# Shaping a nanobody against a Chitinophaga HPt domain

The starting design is a 119-residue nanobody set against a largely helical surface of an HPt domain-containing protein from Chitinophaga.

Target: MNQDPVFEFSEYFDNTFLLELYQNDIDYALDIFEITLSHYPTVLAELQVSVLENNWEEAILFAHRLKSGIRGLGFTQQANKLGHLHKLITIENAKDTPVINKLCHEIQFSLLSAIPIVRNEMNRMRLYLGMH

Starting nanobody: QVQLVESGGGLVQPGGSLRLSCAASGSGVSIIAAGWYRQAPGEQRESVASMNSRGKTKYADSVKGRFTISRDNAKNTVALQMNSLKPEDTAVYYCHAFVEGDKFLGFYWGQGTQVTVSS

In silico complex, binder last:
Amino acid sequence: MNQDPVFEFSEYFDNTFLLELYQNDIDYALDIFEITLSHYPTVLAELQVSVLENNWEEAILFAHRLKSGIRGLGFTQQANKLGHLHKLITIENAKDTPVINKLCHEIQFSLLSAIPIVRNEMNRMRLYLGMH
Amino acid sequence: QVQLVESGGGLVQPGGSLRLSCAASGSGVSIIAAGWYRQAPGEQRESVASMNSRGKTKYADSVKGRFTISRDNAKNTVALQMNSLKPEDTAVYYCHAFVEGDKFLGFYWGQGTQVTVSS
Repeated sequence: MNQDPVFEFSEYFDNTFLLELYQNDIDYALDIFEITLSHYPTVLAELQVSVLENNWEEAILFAHRLKSGIRGLGFTQQANKLGHLHKLITIENAKDTPVINKLCHEIQFSLLSAIPIVRNEMNRMRLYLGMH
Repeated sequence: QVQLVESGGGLVQPGGSLRLSCAASGSGVSIIAAGWYRQAPGEQRESVASMNSRGKTKYADSVKGRFTISRDNAKNTVALQMNSLKPEDTAVYYCHAFVEGDKFLGFYWGQGTQVTVSS
């Protein structure tokens, strides 16, 4: 009798976090990945514009929204950077605008570069679920 | 800010039933997908039931046939109907939901509601 393999998220993702979160409910994980991918590039663009325009009220809203959204993808490092960005704007009253701009650019580059990686992971989940 | 509030827990005899409910607070928010988790003293939190955004459900083997997850879009709630309860079902039950609103998108946890199955 063959054992069904447990799905393992690829190395780009925080696999330990995602396995704990989804507990091998890969159909649920795929649903969340689909919803999140459809939204986070737009939220990221809104964050970028807000930061460039020094619209700190909007920037903290979009940073929080983006952070909450990407946690379901296991983007732990990027979520931590968004938390740091939020602190720089709120607790530190946006004192250091060059640091804020640099961090926002790093987050943008990382999350835009991740789009095809998320699509590929969704395809891996579909294959696992036997949708072929 | 989004809050998930569980209700419907309590003390019940073995073989009894309870219905848990989870409501998302806040104007303009929607529960998109949700699950129920439970944690007994000294144990890890475990998934009990989930429902994805299209209404597909999944259940832990220990509760299949006894528990039913449902969603009421008009009330913006998710419920867990628990029938044929056993002492082993005693735990704090948590709602965990993916919530969408004007300013919020992401996962939120409820504070939990106690379910005790005892004679």

Numbering runs sequentially along each chain, not by an antibody scheme. The binder's CDR2 meets target D25, D27, Y28, D31 and E34, mostly through polar contacts. CDR3 rests on target I32, I35, H39 and G72, while the framework hydrogen-bonds to target L21 and Q23.

All structures and binding outcomes here are computed predictions, not measurements. Each step changes the baseline, the best binder so far.

## Step 1

Q: CDR3's E100 grazes target H39. Does E100->R disrupt the predicted association?

A: No, it is essentially unaffected, and the baseline stays. Arginine finds no steady partner, suggesting that this position contributes little.

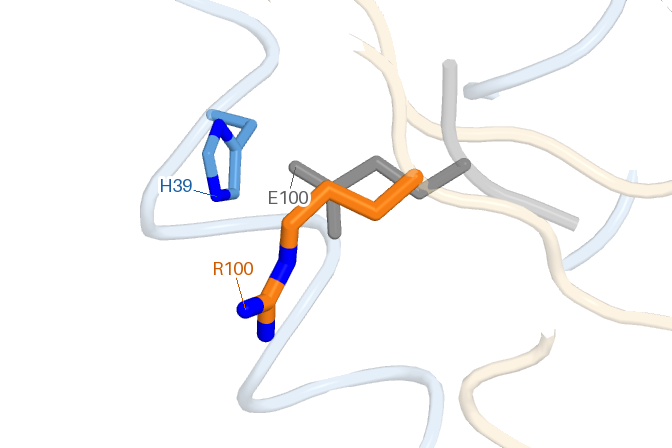
E100->R near target H39, with the old side chain gray, the new one orange and target residues blue. Each close-up shows one of several predicted models, with close polar atoms joined by dashes; a bond that most other predictions lack is treated as absent in the text.

## Step 2

Q: CDR3's F98 lies against target I35. Is predicted binding preserved with F98->K?

A: No, it is reduced. Lysine contacts target I32 and hydrogen-bonds to T36, but placing a charge beside these isoleucines is probably costly.

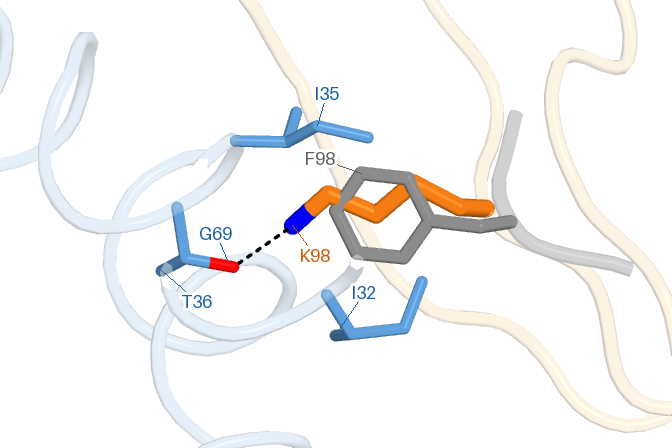
F98->K with target I32, I35 and T36.

## Step 3

Q: CDR2's K58 contacts target D25; in CDR3, L105 contacts target H39, and F107 target I32 and G72. Would K58->Y, L105->N and F107->I be a setback?

A: Yes, predicted binding worsens. Y58 still meets target D25, N105 hydrogen-bonds to H39 and R65, and I107 trades its packing for a backbone bond with S68. Lost nonpolar contact may matter, though no change is isolated.

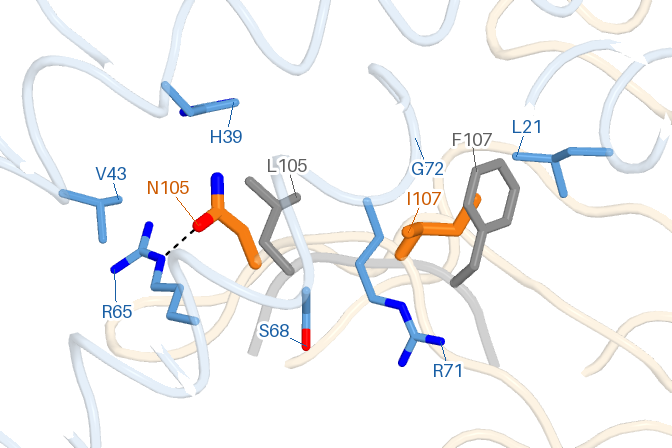
F107->I and L105->N with target H39, R65, S68 and G72.

## Step 4

Q: CDR2's S53 hydrogen-bonds to target D31 through backbone and side chain. Does S53->D disrupt association?

A: Yes, severely in the prediction, with no reliable placement for the binder. Aspartate likely repels target D31 where serine could donate a hydrogen bond.

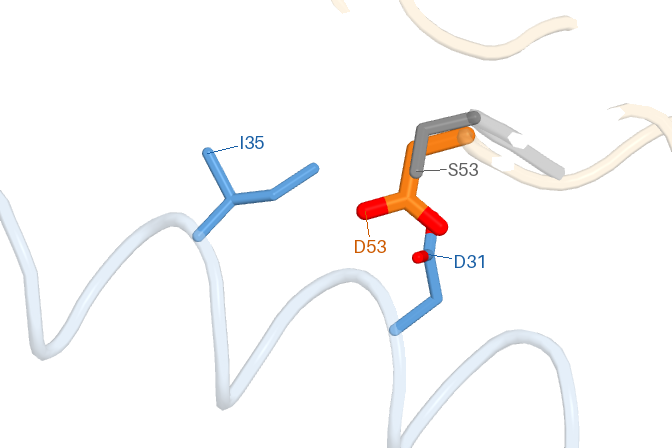
S53->D, laid onto the baseline's pose, with target D31 and I35.

## Step 5

Q: CDR1's A33 brushes target Y28, D31 and I32, CDR2's K56 salt-bridges target D27, and CDR3's G106 skims target S68 and G69. Is binding preserved with A33->V, K56->N and G106->Y?

A: No, predicted binding falls sharply, and the pose is uncertain. Crowding at the two small residues or loss of the salt bridge could contribute.

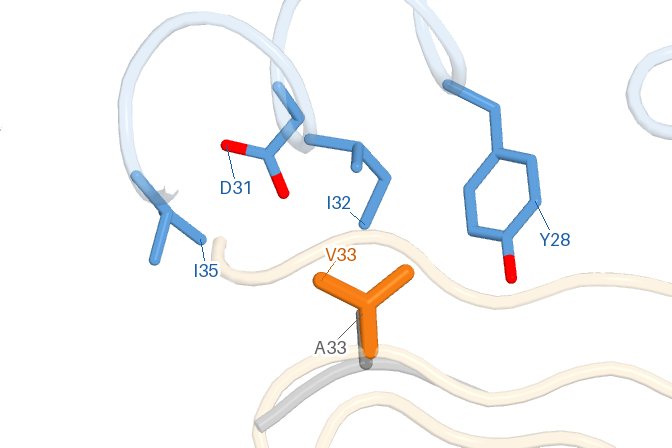
A33->V with target Y28, D31, I32 and I35.

## Step 6

Q: Would E100->K, replacing the glutamate that grazes target H39, be a step backward?

A: No, the prediction stands still, as does the baseline. Lysine also only grazes H39, so charge here seems unimportant.

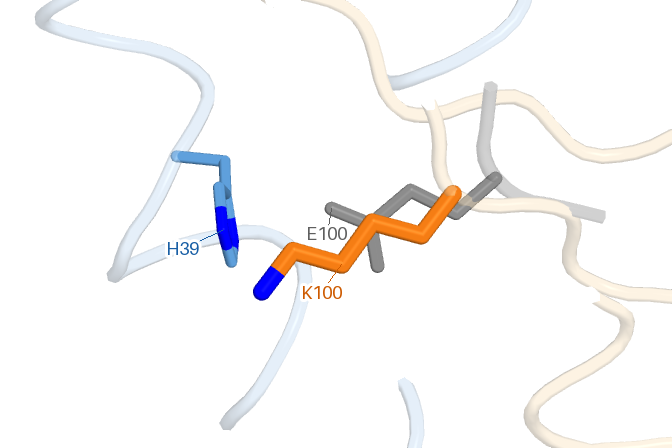
E100->K beside target H39.

## Step 7

Q: CDR1's A34 brushes target Y28, S53 bonds to target D31, and CDR3's Y108 skims target H64 and S68. Do A34->I, S53->Y and Y108->N disrupt association?

A: Yes, predicted association is far weaker, with no dependable pose. Extra bulk near target Y28 and D31 is a plausible but unisolated cause.

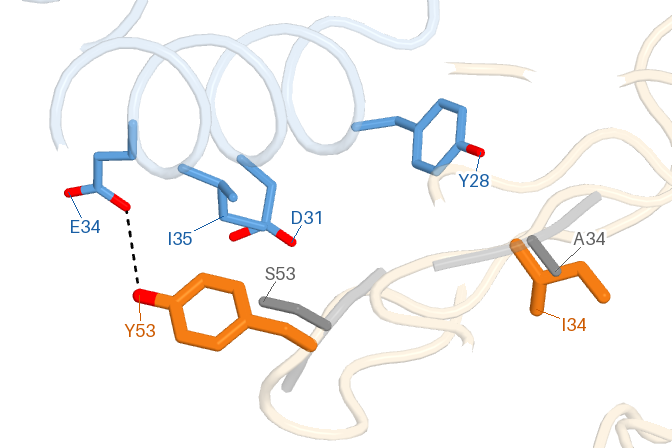
S53->Y and A34->I with target Y28, D31, E34 and I35.

## Step 8

Q: Is binding preserved when S53->N alone replaces the serine bonded to target D31?

A: No, predicted binding is reduced. Asparagine keeps the backbone bond and touches target I35, but the side-chain bond disappears. Serine's short hydroxyl appears to suit this spot.

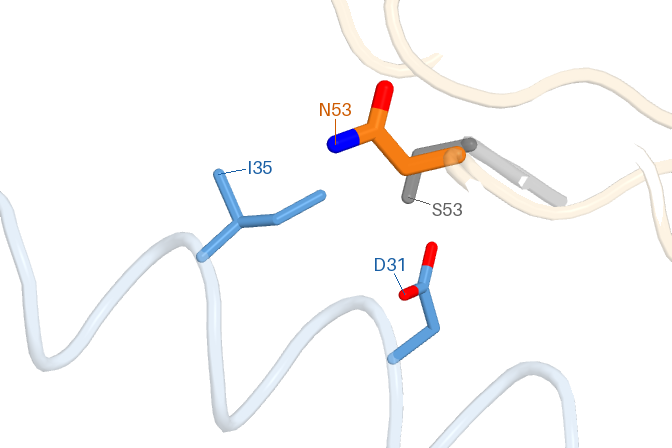
S53->N with target D31 and I35.

## Step 9

Q: K56 lies against target D27 and salt-bridges it. Would K56->R set the binder back?

A: No, it is a predicted step forward and becomes the baseline. Arginine makes the same contacts, so they do not explain the gain; its broader charged group may pair better with aspartate.

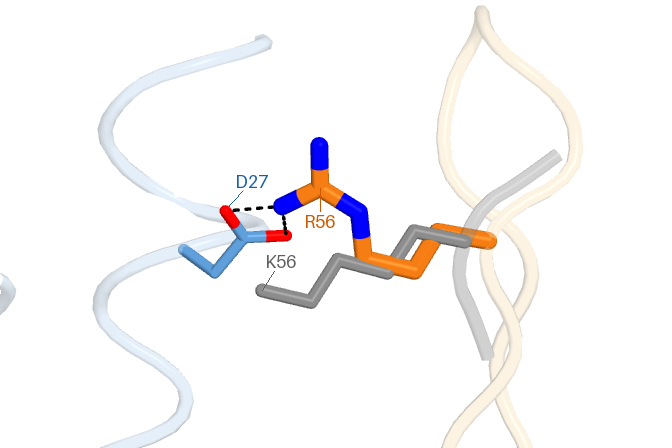
K56->R beside target D27.

## Step 10

Q: CDR2's R54 now only grazes target D31 and E34, K58 contacts target D25, and CDR3's F104 brushes target R65. Do R54->K, K58->N and F104->Y disrupt association?

A: No, predicted association is promoted, and all three join the baseline. K54 salt-bridges target D31 and E34, N58 adds a hydrogen bond to D25, and Y104 remains marginal. Closer pairing with the acidic patch may help, but credit cannot be divided.

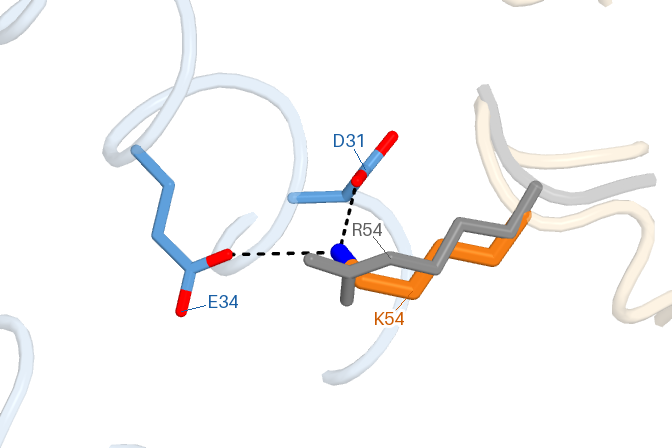
R54->K with target D31 and E34.

## Step 11

Q: CDR2's N52 hydrogen-bonds to target D27 and contacts Y28 and D31; R56 salt-bridges target D27; Y108 skims target S68. Is binding preserved with N52->T, R56->N and Y108->N?

A: Yes, essentially, in the prediction; the baseline stays. T52 rests on target D27 and D31, N56 only brushes D27, and N108 has no steady partner. A new bond from binder N58 to target D27 may offset the losses.

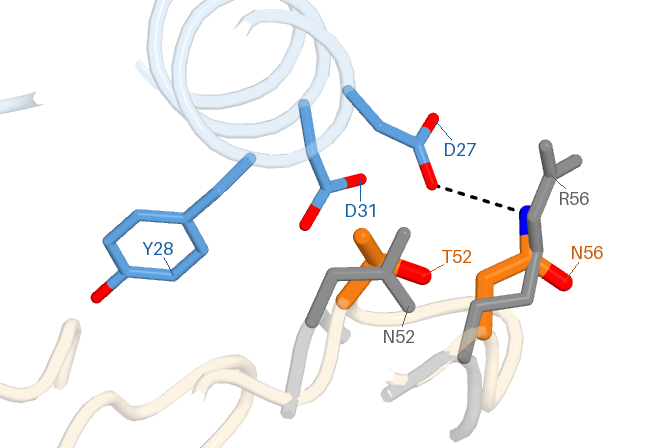
N52->T and R56->N with target D27, Y28 and D31.

## Step 12

Q: L105 nestles against target H39, R65 and G69, its backbone bonding to S68 and G69. Would L105->N be a step backward?

A: Yes, predicted binding worsens. Asparagine hydrogen-bonds to target H39 but loses those backbone bonds, and binder F107 leaves target L21 and Y22. Leucine probably helps seat the loop.

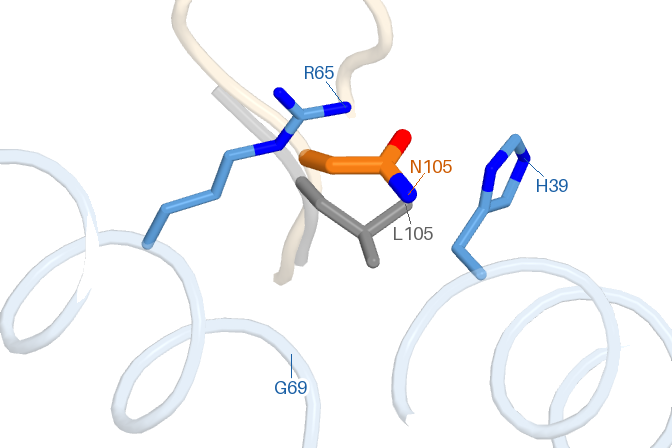
L105->N with target H39, R65 and G69.

## Step 13

Q: R56 salt-bridges target D27, E100 now hydrogen-bonds to target H39, and F107 contacts target L21, Y22, Y28, I32 and G72. Do R56->K, E100->D and F107->E disrupt association?

A: No, predicted association is about the same, so the baseline stays. K56 keeps the bridge, D100 disengages, and E107 turns to target R71. Binder F98 picks up target Y22 and Y28, perhaps covering for the missing ring.

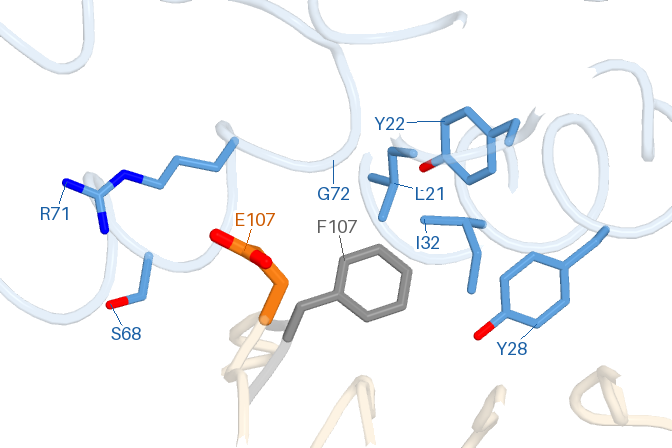
F107->E with target L21, Y22, Y28, I32 and R71.

## Step 14

Q: CDR1's I32 only brushes target I35. Is binding preserved with I32->A?

A: Preserved and improved in the prediction, giving a new baseline. Alanine also just brushes I35, and binder L105 leaves target R65. The contacts offer no explanation for the gain.

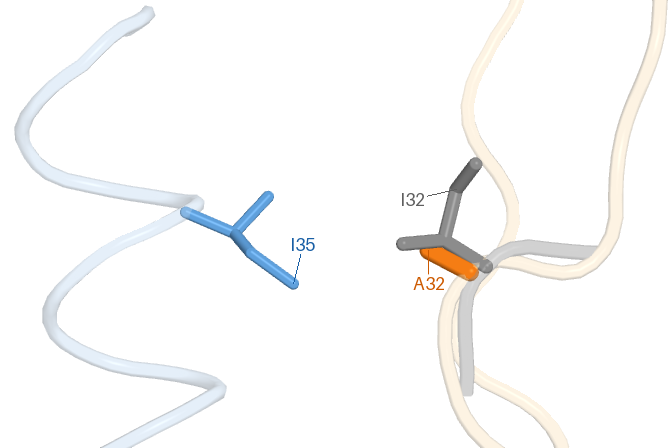
I32->A near target I35.

## Step 15

Q: N52 bonds to target D27 and contacts D31, K54 salt-bridges target D31 and E34, and CDR3's K103 touches target L61. Would N52->T, K54->D and K103->G be a setback?

A: Yes, predicted binding worsens greatly. T52 packs without the hydrogen bond, D54 disengages, and G103's backbone bonds to target R65. N52->T was tolerated in step 11, so an acid facing acids at 54 is a likely, though unproven, cause.

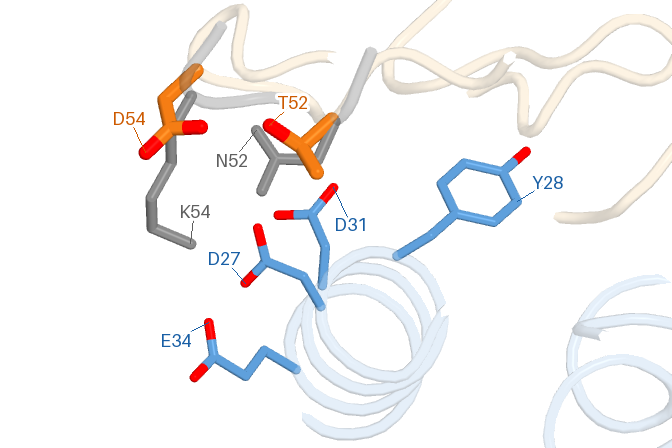
N52->T and K54->D with target D27, Y28, D31 and E34.

## Step 16

Q: N58 bonds to target D25, Y104 brushes target R65, and F107 contacts target L21, Y22, Y28, I32 and G72. Do N58->L, Y104->K and F107->Y disrupt association?

A: Yes, predicted association drops steeply. L58 loses the hydrogen bond, K104 brings positive charge against target R65, and Y107 packs only against L21 while bonding to S68's backbone. Binder L105 also loses its backbone bonds. Any of these could contribute.

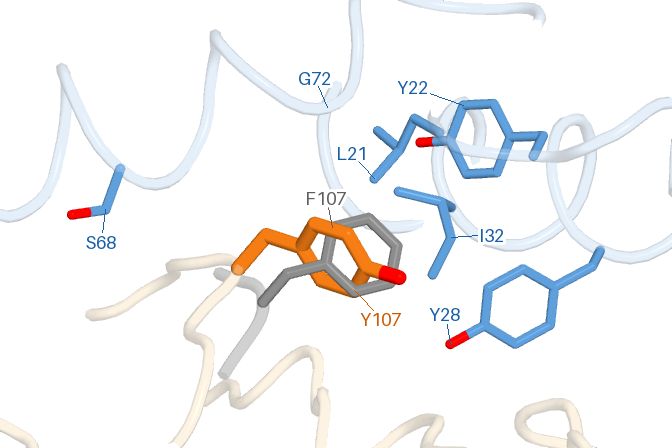
F107->Y with target L21, Y22, Y28, I32, S68 and G72.

## Step 17

Q: F98 rests on target I32 and I35. Is binding preserved with F98->M?

A: Yes, and it is predicted to improve, so the change is kept. Methionine holds the same partners, and binder G35, Y37 and H96 gain contacts with target Y28 or L21, although others, including K54's bridge to target D31, lapse. A flexible chain without lysine's charge may let the binder settle better.

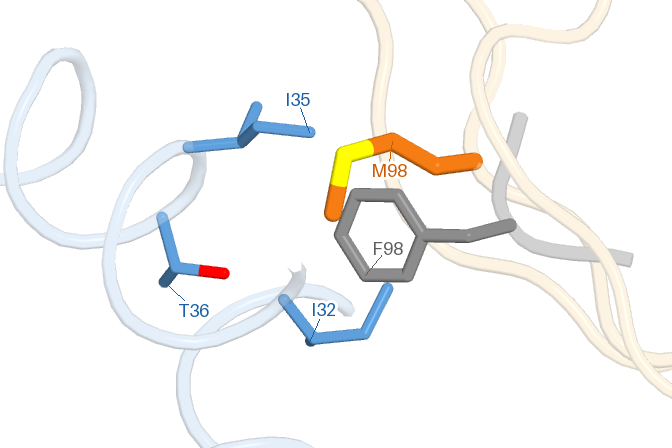
F98->M with target I32, I35 and T36.

## What this target wants

The best design carries I32->A, R54->K, K56->R, K58->N, F98->M and F104->Y. It has a confidently modelled interface and is predicted to bind far better than the start.

Final nanobody: QVQLVESGGGLVQPGGSLRLSCAASGSGVSIAAAGWYRQAPGEQRESVASMNSKGRTNYADSVKGRFTISRDNAKNTVALQMNSLKPEDTAVYYCHAMVEGDKYLGFYWGQGTQVTVSS

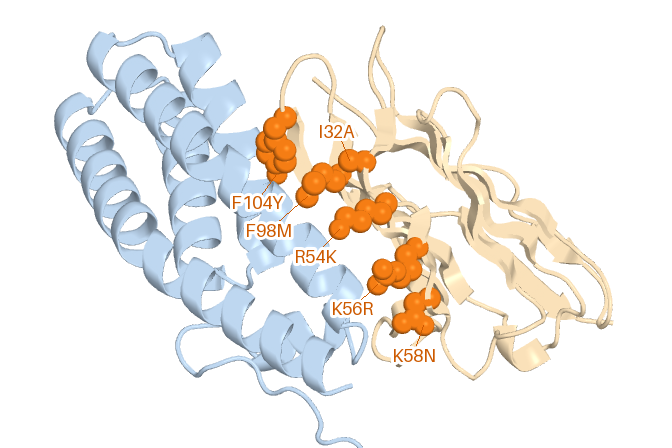
The final complex, with the target pale blue, the binder pale orange and changed side chains as orange spheres.

Against the target's acidic D25, D27 and D31, the predictions favor hydrogen-bond donors and positive charge in CDR2: S50, N52, R56, N58 and especially the small S53. Positions 52 and 56 allow some substitution in combination.

On the target's nonpolar surface, they favor methionine at binder position 98 against I32 and I35, and leucine over asparagine at 105. Binder F107 covers target I32 and G72 but can be replaced in some settings, while binder Y37, H96 and W109 gather around target L21. Alanine suits binder position 32, and position 100 tolerates either charge.

The predictions disfavor aspartate or asparagine at binder position 53 and lysine at 98. On evidence from combined changes only, they also caution against an acid at 54, lysine at 104 near target R65, and added bulk at 33, 34 or 106.